The target is a PadR family transcriptional regulator from Halomicroarcula.

Target sequence: MTTWHECSGFQRDLLQAIAALTTRDEAPYGLGLKTYLEDHYDDPINHSRMYQNLDKLVEAGLITREPLNDRTNAYRLTEDGWSLLHRHVGDLTDIFHEGATNTRECNR

Starting nanobody, numbered sequentially along the chain: EVQLAESGGGLVEPGGSLRLSCAASGRILIILSMGWGRQAPGKQRELVATIDFYGDIKYVDSVKGRFTISRDNAKNTVYLQMNSLKPEDTAVYYCNARVITRGGRAKESWGQGTQVTVSS

Predicted starting complex, target first:
């Protein structure tokens, strides 16, 4: 199972962009992902780099490619993709909150 | 954990209809899918209808065209409209959910079940 730390920084950005657009009820297609990410980057995102990394995320089983039409694919997080993102949220929560695990319940 | 509360079962004549509902509650980060399984006496439990996060719906062949699954995302509730019921649909119907809870782990949960009996 691919872990958060095994993804490149750009791959992590792509996963988060897919999640963000999905939760906004926007189809995460290539141009939409590029536009979303360019709001966060100083430089334009290279087209080939983006699609190569989307391919790697598909190969890792974290996203699937879904045809929207003859020219456009949308990307969907798999169960593993959602689990990976939510595990990372849990890890961050643990850093910021003493007892984010069951330890707090035991200490009461 | 996740609690699934089913309702809507009962006794109905062949050709009749019932509507099941199931509300999910508890510590849920995301619902990956919800659906319905059934278990007839002496048989294994089988999933009969599911709806996933993206709205994709699957049915087993024996209920296609007769059963319709739908959901209300605001209430974490799934419904099963069962039309043209047959005696072979007699079973305990269980709500099913695959959810992500804390720690990012996907888990499958089943409800307590509701009896559906189709009999003249």

Every structure and every binding outcome here comes from computation, and none has been measured.

We begin with R98->S + I100->L, both in the nanobody's CDR3, and predicted affinity decreases sharply. In the starting design, our template, R98 forms a salt bridge with the target's E79, while I100 rests against W82, S83 and H86 on the same helix. The variant has no reliable docked position. Serine cannot supply the charge and leucine branches differently, so either replacement could be responsible.

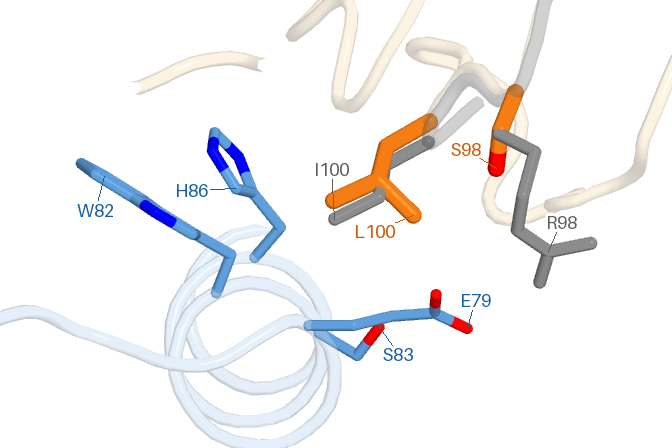
R98->S + I100->L overlaid on the template's pose near target E79, W82, S83 and H86, with old side chains gray, new ones orange and target residues blue. The close-ups each come from a single predicted structure, whose polar contacts are dashed; the text counts only contacts that most of the models share.

Moving to CDR2, F53->L + Y54->W is computed to be strongly unfavorable. F53 lies against the target's T22 and W82. Y54 leans on the target's R76 and hydrogen-bonds to both W82 and the backbone of L77. The replacements remove one ring and exchange the other for a larger one without a hydroxyl, and the model can no longer place the binder with confidence.

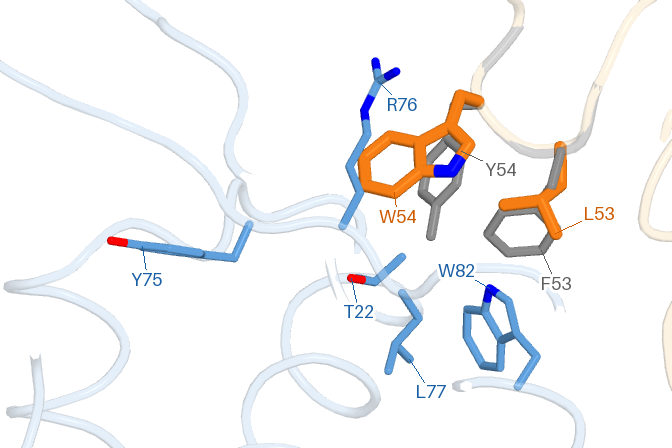
F53->L + Y54->W overlaid on the template's pose, with target T22, R76, L77 and W82.

With Y54->A + R102->N, computed binding goes down steeply, and again no dependable complex emerges. The binder's R102, in CDR3, only grazes the target's N102. Alanine at 54 gives up both the ring and its hydrogen bonding, which makes it the likelier cause, though the pair cannot prove that.

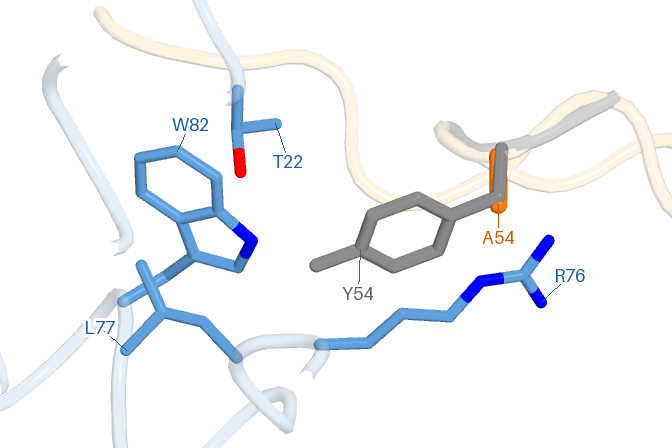
Y54->A overlaid on the template's pose, with target T22, R76, L77 and W82.

Next is G103->D in CDR3, and the predicted effect is strongly negative, with no settled binding position. The glycine merely brushes the target's R87, so the contacts don't explain this. The loop may need a backbone shape that glycine adopts more easily than other residues.

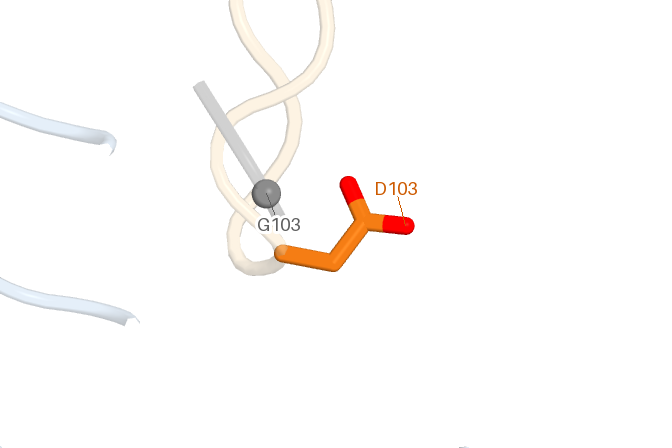
G103->D overlaid on the template's pose, with no target residue near enough to be drawn.

For F53->N + R98->Y, predicted affinity decreases by a wide margin, and the docking becomes uncertain. A small polar amide replaces the ring beside the target's T22 and W82, and a neutral tyrosine replaces the positive partner of its E79. Both losses could matter, and we cannot separate them.

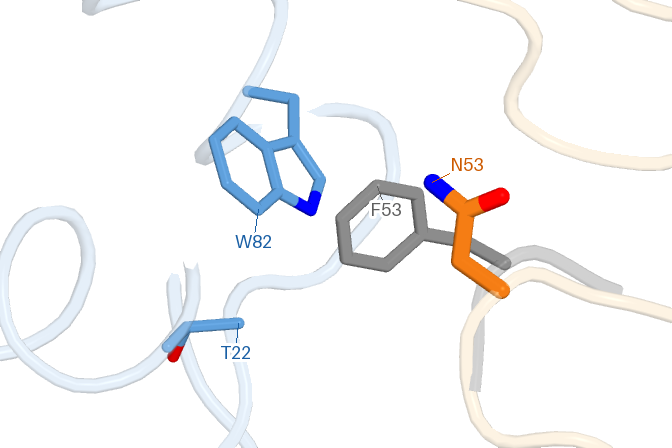
F53->N overlaid on the template's pose, with target T22 and W82.

Now CDR1, where I30->M is computed to be favorable. Isoleucine touches the target's W82, and methionine keeps that contact while also reaching H86. Its longer, flexible side chain plausibly settles better against these rings, although the binder's A106 loses touch with the target's E79. This design becomes the template.

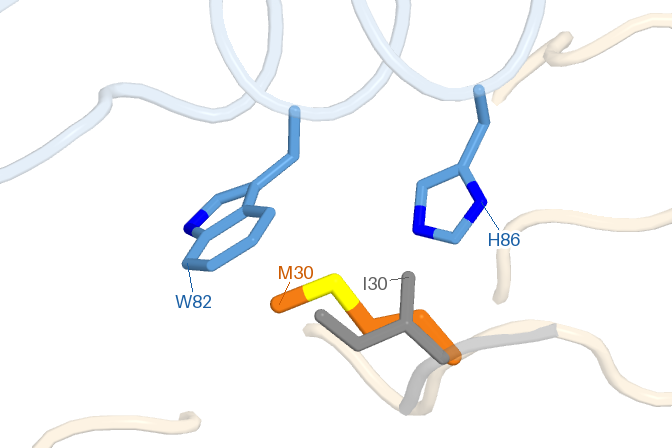
I30->M beside target W82 and H86.

The pair M30->V + R105->Q leaves computed binding essentially level. Valine touches the target's H86 but not W82, and the binder's A106 regains its contact with E79, which may compensate. At 105, in CDR3, neither arginine nor glutamine engages the target consistently. The template keeps M30.

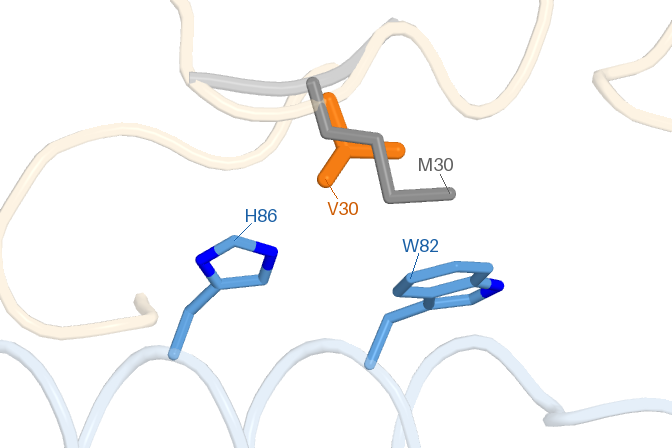
M30->V beside target W82 and H86.

When we try M30->F + G103->Y, the predicted effect is negative. Phenylalanine meets the target's W82 and H86 just as methionine does, and Y103 adds packing and a hydrogen bond with the target's D94. So extra contacts do not guarantee a better prediction. A rigid ring at 30 or the loss of glycine at 103 might carry a cost that outweighs them.

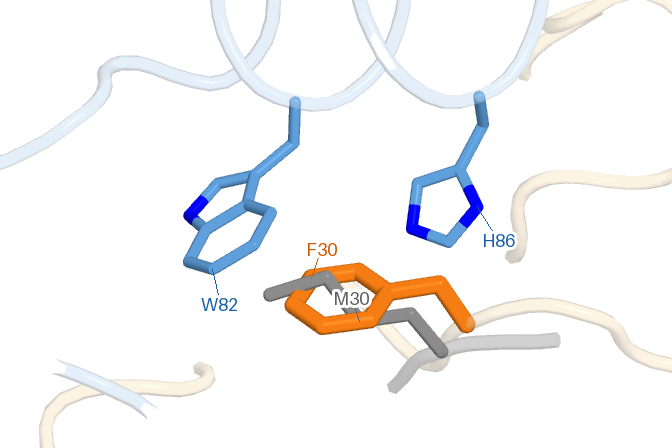
M30->F beside target W82 and H86.

Back in CDR2, Y54->L + D56->F sends computed binding far down. The binder's D56 forms a salt bridge with the target's R76, the residue that Y54 also leans on. Two nonpolar side chains can provide neither that charge pairing nor the tyrosine's hydrogen bonds, and no convincing arrangement of the complex is found.

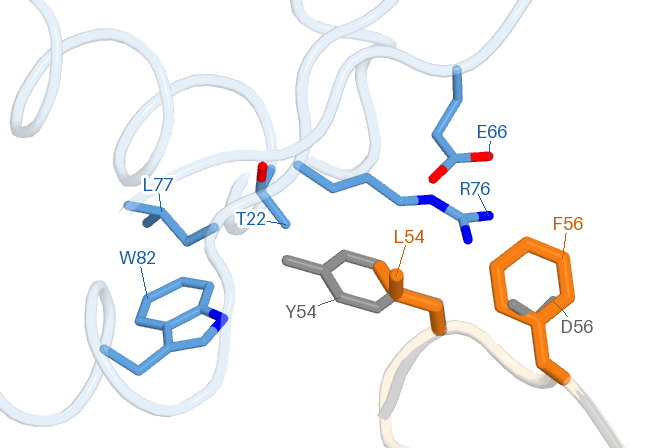
Y54->L + D56->F overlaid on the template's pose, with target T22, E66, R76, L77 and W82.

In CDR3, G104->Y makes no appreciable difference to predicted affinity. The glycine's backbone hydrogen-bonds to the target's S83. Tyrosine preserves that bond and lays its ring against H86, R87 and G90. There is evidently room for a large side chain here, but filling it is not enough to displace the template.

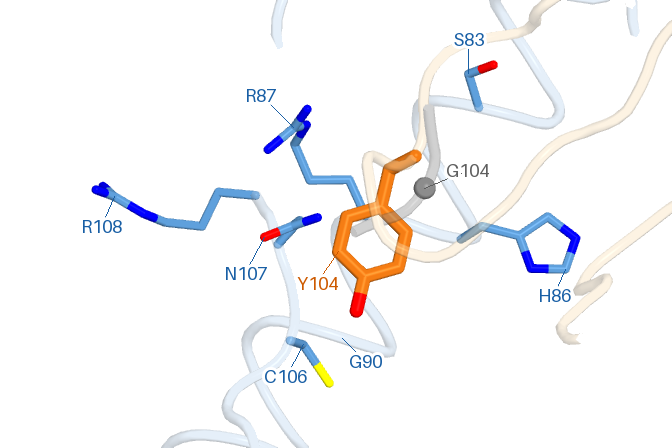
G104->Y beside target S83, H86, R87 and G90.

On its own, D56->A is computed to be highly unfavorable. The salt bridge to the target's R76 disappears, and alanine makes no lasting contact in its place. Over in CDR3, the backbone bond from G104 to the target's S83 is lost too. This suggests that the charge pair helps hold the whole binder in position.

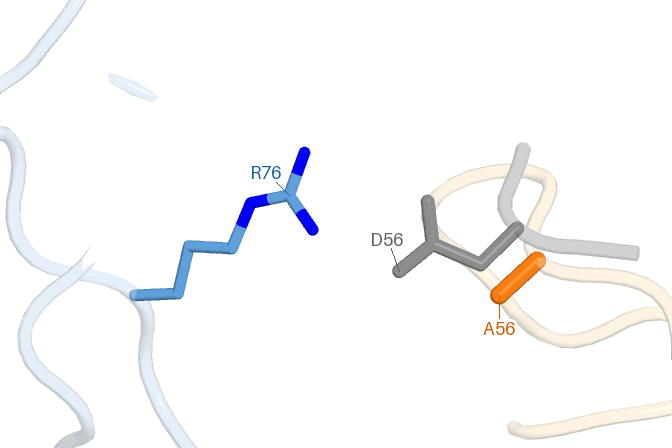
D56->A beside target R76.

For R105->Y, the predicted effect is roughly neutral. The arginine has no consistent partner, whereas tyrosine rests against the target's R87. Aromatic rings often sit well against arginine, but this contact seems to add little, and the template is unchanged.

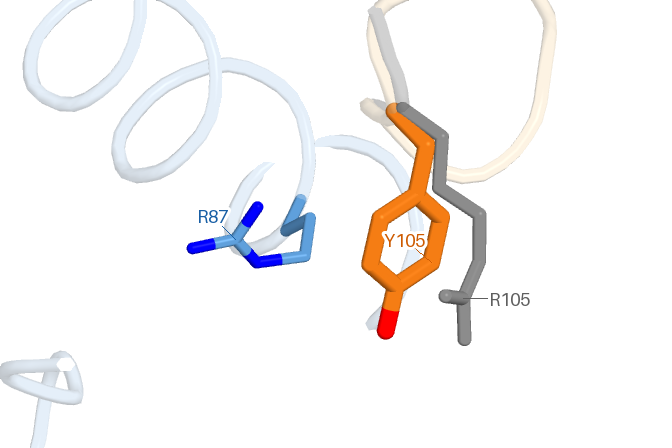
R105->Y beside target R87.

With I100->V, predicted affinity decreases. In the current template, the isoleucine touches the target's W82 and H86, while valine, one carbon smaller, reaches only H86. The binder's R98 gains some packing against E79, apparently too little to compensate. The inference is that position 100 needs enough nonpolar bulk to cover this part of the helix.

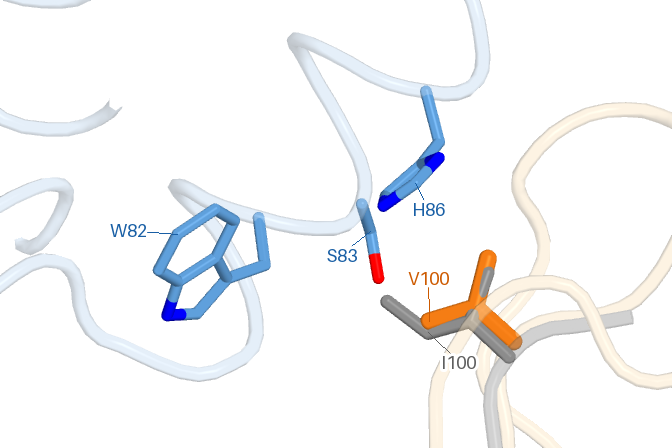
I100->V beside target W82, S83 and H86.

The combination M30->V + Y54->E has a large negative predicted effect and yields no trustworthy complex. Valine at 30 was tolerated in an earlier pair, so suspicion falls on position 54. Glutamate might seem a natural partner for the target's R76, but it lacks the ring that lies against that residue and would offer different hydrogen bonding to L77 and W82.

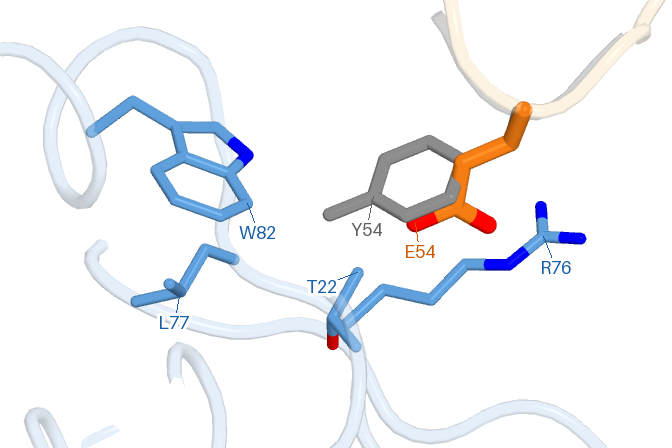
Y54->E overlaid on the template's pose, with target T22, R76, L77 and W82.

Computed binding goes down drastically with Y54->R + R105->Y, leaving the binder's placement unresolved. R105->Y alone was neutral, which points to Y54->R. It trades the tyrosine's ring and hydroxyl for a flexible side chain whose positive charge would sit beside the target's R76.

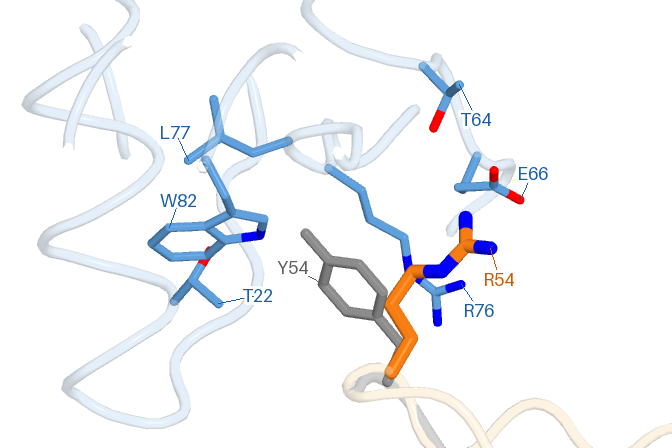
Y54->R overlaid on the template's pose, with target T22, E66, R76, L77 and W82.

Taken alone, Y54->D is computed to be very unfavorable, and the model finds no secure docking. Aspartate is probably too short to span the target's R76, L77 and W82 as tyrosine does. A charge complementary to R76 does not appear to make up for that.

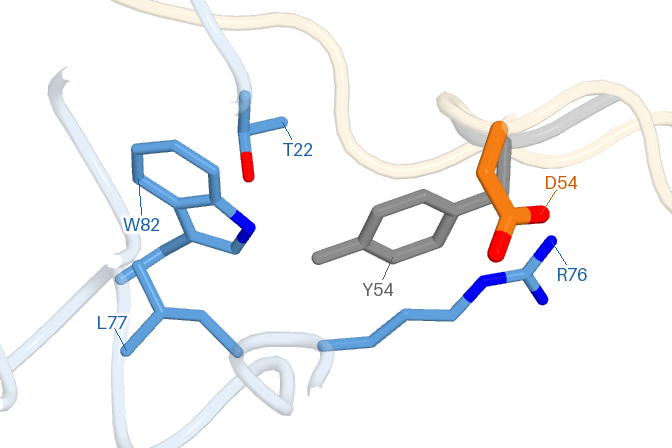
Y54->D overlaid on the template's pose, with target T22, R76, L77 and W82.

Then comes Y54->F, and predicted affinity decreases steeply, with no reliable complex. Phenylalanine retains the ring that could lie against the target's R76 and lacks only the hydroxyl. This is our clearest sign that the hydrogen bonds to the L77 backbone and W82 are central, and it fits every other replacement tried at 54.

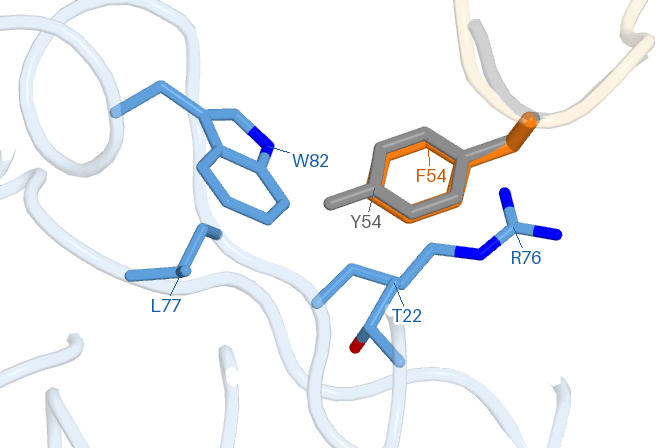
Y54->F overlaid on the template's pose, with target T22, R76, L77 and W82.

With G104->Y + K107->E, both in CDR3, computed binding goes up. Y104 now lies along the target's H86, V89 and G90, without the backbone bond to S83. Meanwhile the binder's M30 loses contact with H86, and its I100 with W82. Since G104->Y alone was neutral, K107->E appears to make the difference, at least alongside the tyrosine. Neither lysine nor glutamate at 107 holds a contact with the target, so the effect may be indirect, through loop shape or overall charge. Both replacements are carried forward.

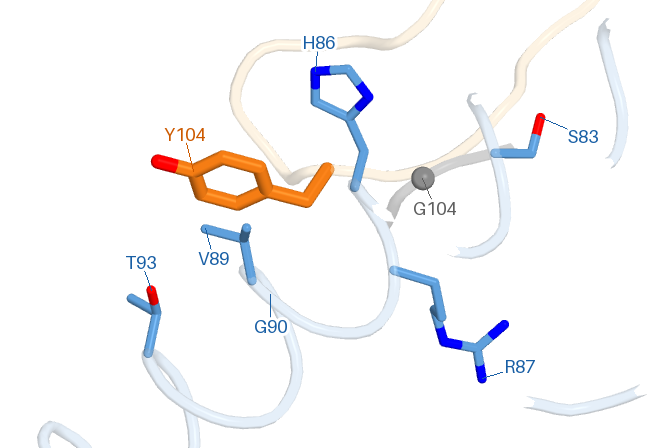
G104->Y beside target S83, H86, R87, V89, G90 and T93.

That makes the best design overall the starting nanobody with I30->M + G104->Y + K107->E. Its interface is modelled with confidence, and its predicted affinity is far above that of the start.

Final sequence: EVQLAESGGGLVEPGGSLRLSCAASGRILMILSMGWGRQAPGKQRELVATIDFYGDIKYVDSVKGRFTISRDNAKNTVYLQMNSLKPEDTAVYYCNARVITRGYRAEESWGQGTQVTVSS

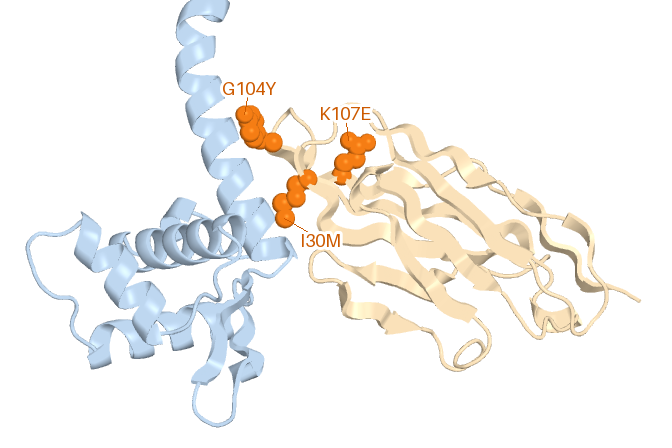
The whole final complex, with the target pale blue, the binder pale orange and the side chains that differ from the start as orange spheres.

So what does this target want from a binder? At the strand carrying its R76 and L77, the predictions favor precise polar chemistry from CDR2. That means tyrosine at 54, with its ring against R76 and hydrogen bonds to L77 and W82, and aspartate at 56 to pair with R76. They also support keeping R98 opposite the target's E79 and F53 against its W82, though these two were only replaced in pairs.

Along the helix bearing the target's W82 and H86, the predictions favor nonpolar cover from the binder's L29, M30, L32 and I100. Methionine is preferred to isoleucine at 30 and isoleucine to valine at 100, while L29 and L32 were never varied. Tyrosine at 104 extends that cover to the target's V89 and G90, with a computed gain only when joined by glutamate at 107. Position 105 looks tolerant, even though its arginine ends up near the like-charged R87 of the target.

The predictions argue against replacing the binder's Y54, even with phenylalanine, and against removing the charge at 56, shrinking I100 or giving up G103. They also warn against judging a replacement only by the contacts it adds.